A helical minibinder against a DUF2383 domain-containing protein

The starting design was a 92-residue minibinder whose three helices lay against a largely helical stretch of its target, a DUF2383 domain-containing protein from an unclassified Aquimarina. All structures and binding effects described here are model predictions, and experiments might show otherwise.

Target sequence: MDIVTDKMYEELKDILEKNVDAVKGYRKAAEHTDHPGLKSYFEKKSIERSEFNAQLRDQVIATYPDFHEGGGSTKGSLHRAWMDLKSLFSANDPDTMLAESIKGDKAAIKEYDDLIQNKQLSPHLRNLLLTQRTKIQDDIRQNDSLENM

Starting binder sequence: SEAVATYEKLVVAGDALIKTVNDFIDQQLADGKASERAHRQHKQLMVDFARNYYGLALKVKNEQITLKQFFDQMDASVEGDYARIDRIDANN

Modelled complex:
């Protein structure tokens, strides 16, 4: 029986919100990227994080049926608006956007790992988080291949 | 005149950015997703962002810095703003 405690709920809310920022941020980055390979990579990342949230939301709703994740954070809003402003002056640099993506993915992995260490997690939820975390790690490896090409 | 035209474009773009982010900040409070304290601290951050942004834009107008220098300095400043937002959110 997968019960989400109040403490687990708050930690999952944080991850879900950061995933919303990631969905929006990667979509914005794809919008402002002309390189077809990098554009496709950002679009895939956006879809991936949306799928992660759908899976996590299903776990939360079992205990908190009225749950809805937020629309992102103030940091995400500023980051996206700053990308939009820079695009007006052709000031978005592809290498910088990719480096920011890697930094964001590493921060996400740390947050996933912090929650995964919670001994009160059900095996099912822990495995779900591990699976999502592993996909983010694989994305970082894929980025290294893109940078070396 | 080219510096003046660039400045005018920077002002219009800055106004749009600040409105977009302030609207998000205000909506978070209205939706009950931000405390009044967090809301005030986010709004103060945007006041500080605006002061810095328009100050640097004026230096572009006055040809004290190039447009490239404007964006290099703003990118560095915005990294500090992201860290500050993280601290605000962690403390609220």
């Amino acid at each position: 029986m997968d019960i989400v405690t109040d403490k687990m709920y708050e930690e999952l809310k944080d991850i879900l919100e950061k995933n919303v920022d990631a969905v929006k941020g990667y979509r914005k980055a794809a919008e402002h990227t002309d390189h077809p390979g990098l554009k496709s990579y950002f679009e895939k990342k956006s879809i991936e994080r949306s799928e992660f949230n759908a899976q996590l939301r299903d776990q939360v709703i079992a205990t908190y049926p009225d749950f809805h994740e937020g629309g992102g954070s103030t940091k995400g809003s500023l980051h996206r608006a700053w990308m939009d402003l820079k695009s007006l002056f052709s000031a978005n640099d592809p290498d910088t956007m990719l480096a920011e993506s890697i930094k964001g993915d590493k921060a996400a992995i740390k947050e996933y790992d912090d929650l995964i260490q919670n001994k009160q997690l059900s095996p099912h939820l822990r495995n779900l988080l591990l699976t999502q975390r592993t996909k983010i790690q694989d994305d970082i490896r894929q980025n290294d291949s893109l940078e070396n090409m | 005149s080219e510096a003046v035209a660039t400045y005018e474009k920077l002002v219009v773009a800055g106004d749009a950015l600040i409105k977009t982010v302030n609207d998000f900040i205000d909506q978070q409070l209205a939706d009950g997703k931000a405390s009044e304290r967090a809301h005030r601290q986010h709004k103060q951050l945007m006041v500080d962002f605006a002061r810095n942004y328009y100050g640097l834009a004026l230096k572009v107008k006055n040809e004290q810095i190039t447009l490239k220098q404007f964006f290099d300095q703003m990118d560095a400043s915005v990294e500090g703003d992201y860290a500050r937002i993280d601290r605000i959110d962690a403390n609220n």

The binder's first helix ran along the site, with Lys9 and Leu10 at target Phe89, Leu17 against target Ala81, Trp82 and Leu85, and Phe24 and Ile25 near target Thr74. From the second helix, His42 hydrogen-bonded to target Thr74, Phe49 met target Leu78, and Tyr53 lay against target Trp82 and Leu85. The third helix supplied Phe71, Met74 and Val78 around target Trp82, and its Asp75, Glu79 and Asp86 formed salt bridges with target Lys86, Lys103 and Lys75, respectively. Each round introduced one or more mutations into the parent, meaning the best design up to that point.

In the first round, the binder carrying Y53F was predicted to bind about as well as the parent, which was retained. The phenylalanine lay against target Trp82 and Leu85 just as the tyrosine had, and binder Phe49 gained contact with that tryptophan. The tyrosine hydroxyl therefore seemed to contribute little.

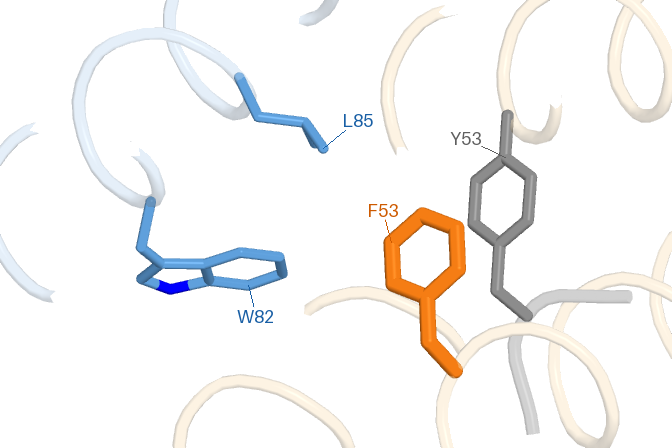
Y53F beside target Trp82 and Leu85, with the old side chain in gray, the new one in orange and target residues in blue. Dashes in these pictures mark polar contacts in a single prediction; only those that persist from model to model count as bonds in the text.

Once Y53L was in the sequence, in the second round, predicted affinity was essentially unchanged, and the parent stayed. The smaller leucine only grazed target Trp82 and Leu85. An aromatic ring reached these residues more fully, but that reach was apparently dispensable.

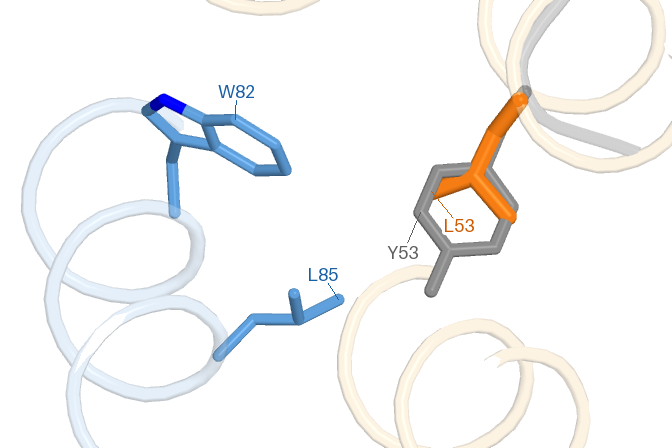
Y53L with target Trp82 and Leu85.

The third round paired Y53F with D81S, a combination that the model treated as neutral for binding and that was not adopted. Phe53 again covered target Trp82 and Leu85, while binder residue 81, on the third helix, hardly reached target Leu78 as either aspartate or serine. A hydrogen bond appeared between binder Tyr82 and target His79 without evident benefit.

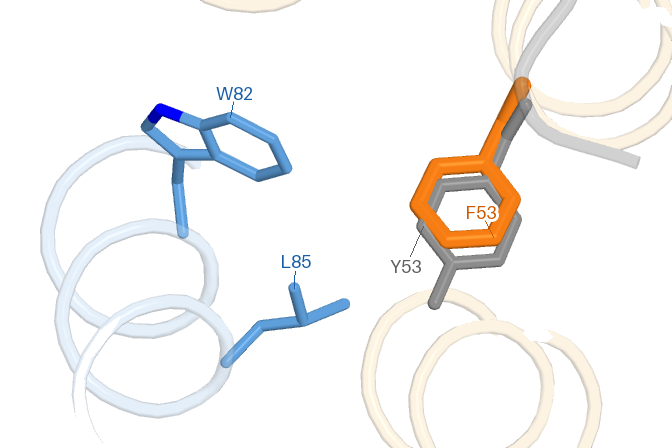
Y53F with target Trp82 and Leu85.

The fourth round's binder, carrying L17F and D81N, was expected to roughly match the parent and did not replace it. The larger Phe17 kept the leucine's contacts with target Ala81, Trp82 and Leu85 and added Leu78, whereas Asn81 remained marginal. Binder Ala13 and Phe49 gained contacts with target Phe89 and Trp82, respectively, but binder His42 lost its hydrogen bond to target Thr74. These changes may have offset one another.

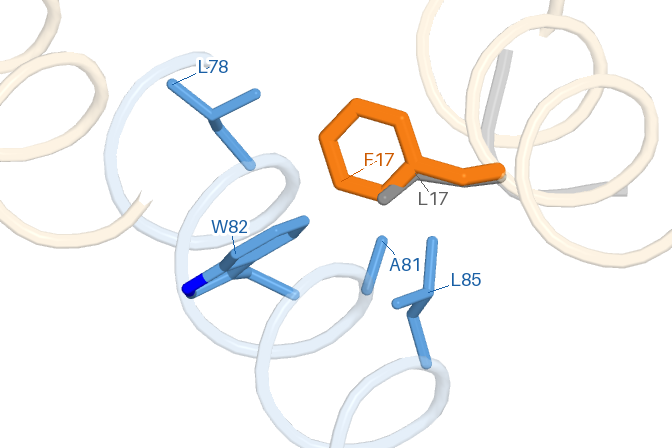
L17F among target Leu78, Ala81, Trp82 and Leu85.

With A13V and F49L introduced in the fifth round, computed affinity stayed about level, and the parent was kept. On the first helix, Val13 extended the alanine's contact with target Leu85 to Leu88 and Phe89, while Leu49 still met target Leu78. Binder Leu67 reached target Phe89 and binder Tyr82 hydrogen-bonded to target His79, but binder Tyr53 and Phe71 lost touch with target Trp82 and Ala91, respectively. The packing seemed to have been redistributed more than strengthened.

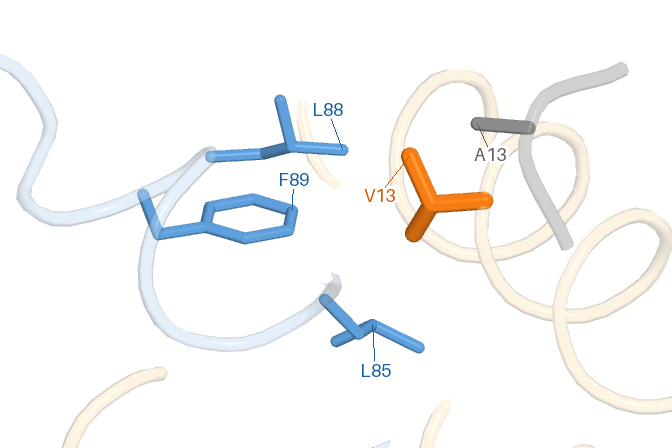
A13V with target Leu85, Leu88 and Phe89.

The sixth round combined F70A, S77K and V78M on the third helix, made little difference to modelled binding, and was set aside. Binder positions 70 and 77 had no stable contact with the target before or after. The longer Met78 touched target Leu78 as well as Trp82, where valine had reached only the tryptophan. Binder Met46 and Leu67 also engaged target Leu78 and Phe89, respectively, although this extra packing brought no net advantage.

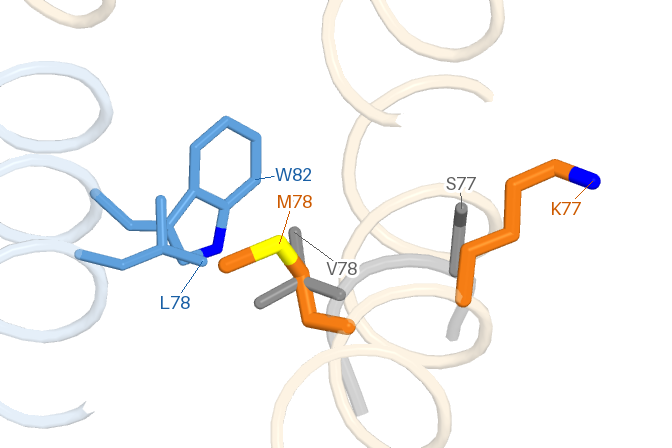
V78M and S77K, with target Leu78 and Trp82.

In the seventh round, the binder carrying L67I was predicted to perform much like the parent, which remained in place. Both isomers merely brushed target Phe89 from the third helix, so moving the branch point of this peripheral side chain had little to act on.

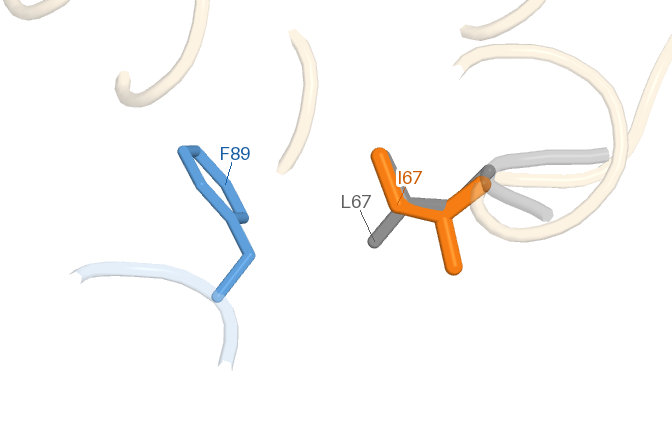
L67I near target Phe89.

After V21L and Y53F were introduced in the eighth round, expected affinity was about the same, and neither was carried forward. Leu21, on the first helix, added target Ser77 to the valine's contact with Leu78. Phe53 kept the tyrosine's partners, and binder Phe49 again met target Trp82. Position 21 appeared to have room for another carbon without profiting from it.

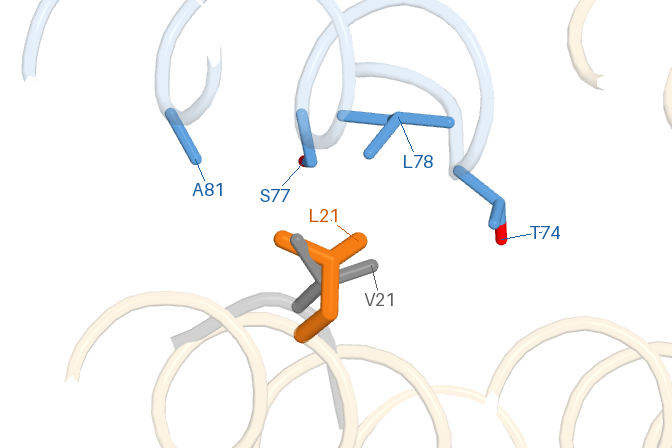
V21L with target Thr74, Ser77, Leu78 and Ala81.

The ninth round brought together F71Y, Y82F and D86A, which amounted to a loss for predicted binding and were discarded. Tyr71 kept contact with target Trp82, Lys86 and Phe89 but gave up Leu85 and Ala91, possibly because its hydroxyl fitted poorly in nonpolar surroundings. Binder Phe82 preserved the tyrosine's packing on target Lys75, Leu78 and His79, whereas Ala86 could not sustain the salt bridge to Lys75. Binder Lys9 also lost its hydrogen bond to the backbone of target Leu88, although binder Leu67 gained contact with target Phe89. Any of the losses could have contributed, and no single mutation could be blamed.

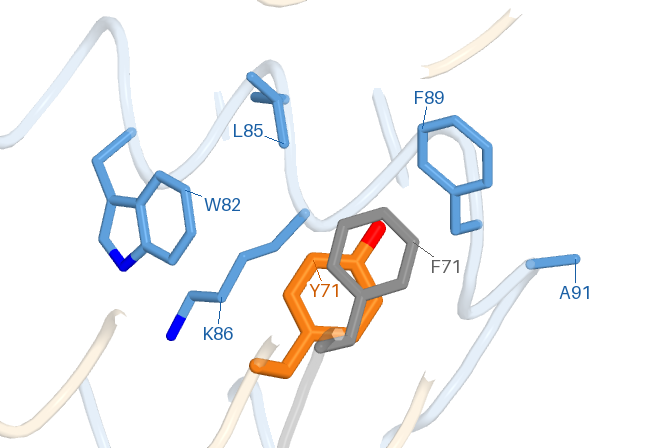
F71Y with target Trp82, Leu85, Lys86, Phe89 and Ala91.

The tenth round's binder, carrying A50G and V78M, was predicted to outperform the parent and became the new one. Position 50, on the second helix, had no persistent target contact as alanine or glycine. Met78 again spanned target Leu78 and Trp82, with binder Met46 joining it at Leu78 and binder Leu67 meeting target Phe89. A flexible, nonpolar methionine plausibly suited this hydrophobic patch, but the same contacts had appeared in the sixth round without a gain. The accompanying mutations evidently mattered, and V78M could not be credited alone.

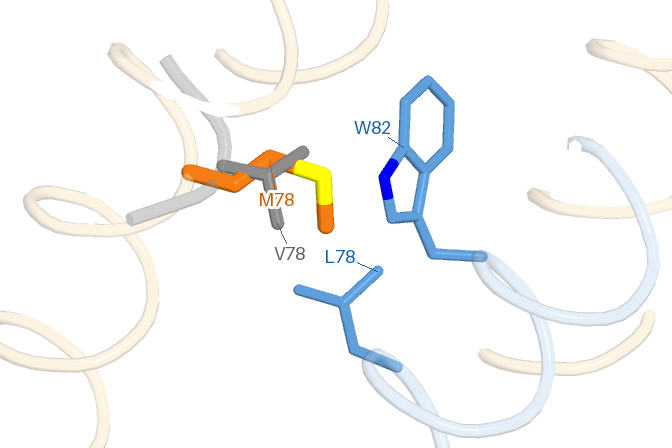
V78M with target Leu78 and Trp82.

Once F24Y, I25L and L45M were added in the eleventh round, predicted affinity was lower, and the parent was retained. Tyr24 formed hydrogen bonds to the backbone of target Gly72 and Ser73 and still lay against Ser73, Thr74 and Ser77, but it no longer packed against Gly72. Leu25 kept the contact with target Thr74, and residue 45, on the second helix, scarcely touched target Leu78 in either form. The contacts did not clearly explain the decline, although hydrogen bonds to an exposed loop may barely repay the cost of displacing water.

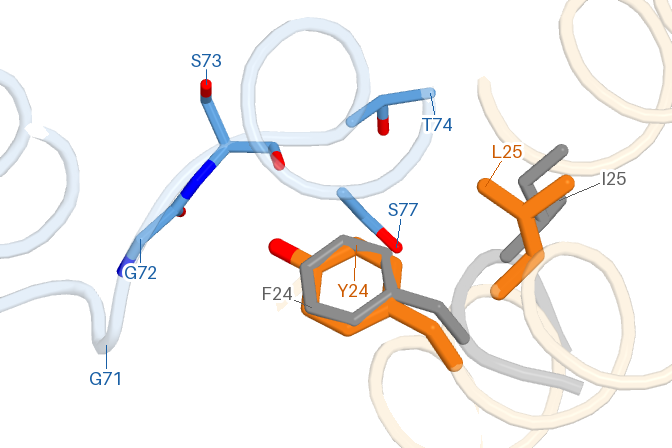
F24Y and I25L with target Gly71, Gly72, Ser73, Thr74 and Ser77.

In the twelfth round, F70I was a gain for modelled binding and was carried forward. In the parent, Phe70 had only skimmed target Trp82, and the isoleucine made no lasting target contact, while binder Phe49 gained packing against target Leu78. The benefit belonged to this one mutation but was probably indirect, perhaps arising from a better fit among the binder's own helices.

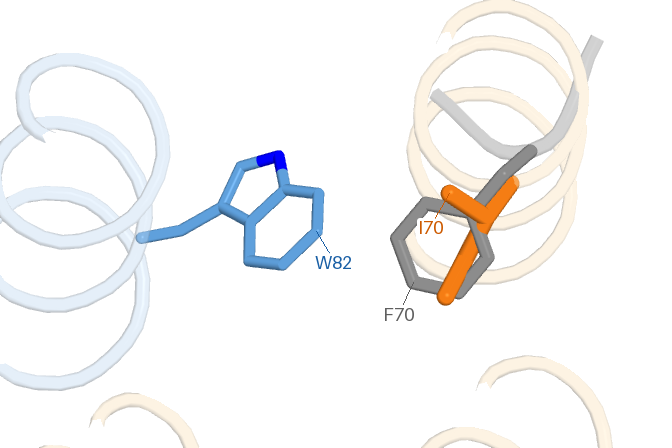
F70I with target Trp82.

The thirteenth round's binder, carrying Y53F and F71L, was predicted to be on a par with the parent and was not taken further. Phe53 preserved the contacts with target Trp82 and Leu85. Leu71 kept only target Trp82, relinquishing Leu85, Lys86, Phe89 and Ala91. That so much packing could go without a clear penalty suggested that the broad reach of Phe71 was not essential in this background.

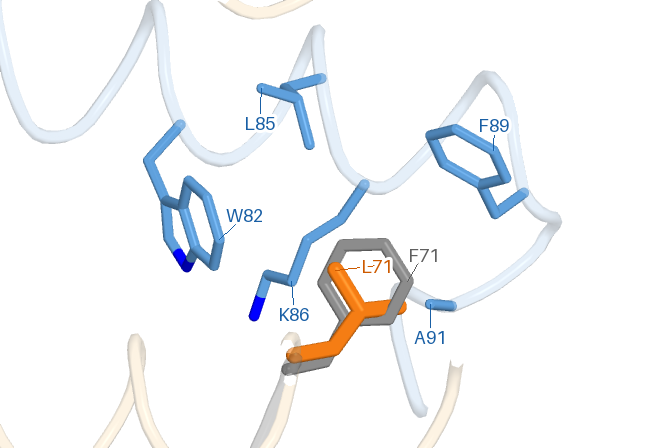
F71L with target Trp82, Leu85, Lys86, Phe89 and Ala91.

With H39L, V47K and Y53F in the sequence in the fourteenth round, computed affinity was higher, and this design became the parent. All three lay on the second helix. Positions 39 and 47 had no stable target contact in either form, and Phe53 met target Trp82 and Leu85 as before, so the contacts did not account for the gain. Since Y53F alone had been neutral in the starting design, an effect of the other two on the binder's own fold was plausible, though untested in isolation.

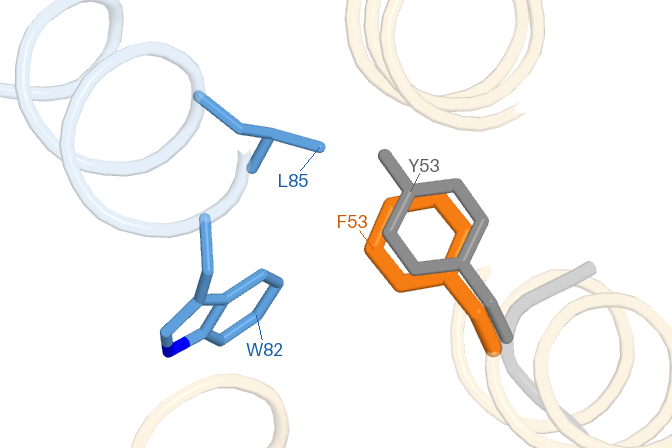
Y53F with target Trp82 and Leu85.

The fifteenth round combined L67E, I85M and D86N, which together were neutral for predicted binding and were not adopted. Glu67 still lay against target Phe89, and Met85, on the third helix, added target Leu78 to the isoleucine's contacts with Thr74 and Lys75. The uncharged Asn86 lost the salt bridge to target Lys75, and binder Asp89 came close to the like-charged target Glu17. Added packing may have balanced the poorer electrostatics.

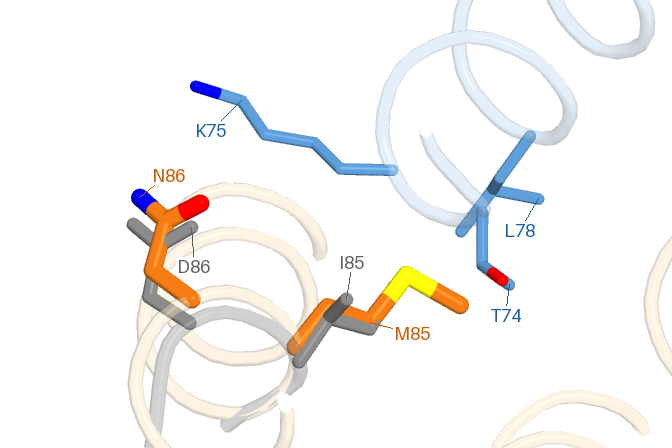
I85M and D86N with target Thr74, Lys75 and Leu78.

The best design overall was thus that of the fourteenth round, carrying H39L, V47K, A50G, Y53F, F70I and V78M. It was predicted to bind far better than the starting design, and its interface was modelled with confidence.

Final binder sequence: SEAVATYEKLVVAGDALIKTVNDFIDQQLADGKASERALRQHKQLMKDFGRNFYGLALKVKNEQITLKQIFDQMDASMEGDYARIDRIDANN

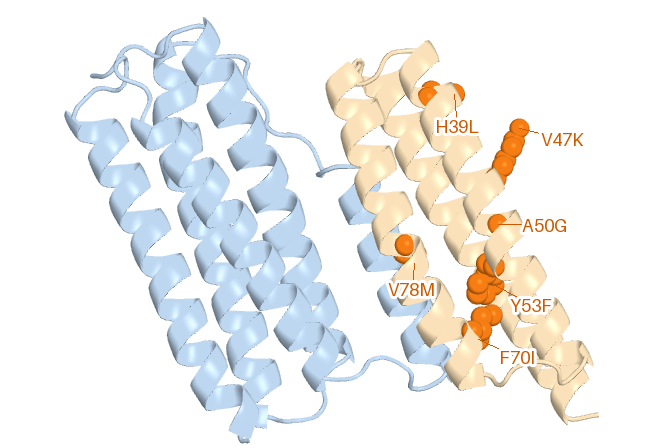
The final complex, with the target in pale blue, the binder in pale orange and the side chains that differ from the start as orange spheres.

Taken together, the predictions favored a binder that covered target Leu78, Trp82, Leu85 and Phe89 with nonpolar side chains. Binder Leu17, Phe49, Phe53, Phe71, Met74 and Met78 surrounded the tryptophan, Val21, Met46, Met78 and Tyr82 covered target Leu78, and Leu10 and Leu67 met target Phe89. Positions 17, 49, 53 and 71 tolerated both leucine and phenylalanine in the combinations tried. At the edges, the best design kept Phe24 against the target's glycine-rich loop, Lys9 and Lys33 hydrogen-bonded to the backbone of target Leu88 and His68, and acidic residues at 75, 79 and 86 opposite target lysines, although the salt bridge from 86 was not indispensable.

The predictions also favored attention to positions outside the direct interface, such as isoleucine at 70, since four of the six retained mutations made no steady target contact and additional contacts often brought no gain. They argued against the two combinations that placed tyrosine at 24 or 71, the latter together with Y82F and D86A, though in neither was the responsible mutation isolated.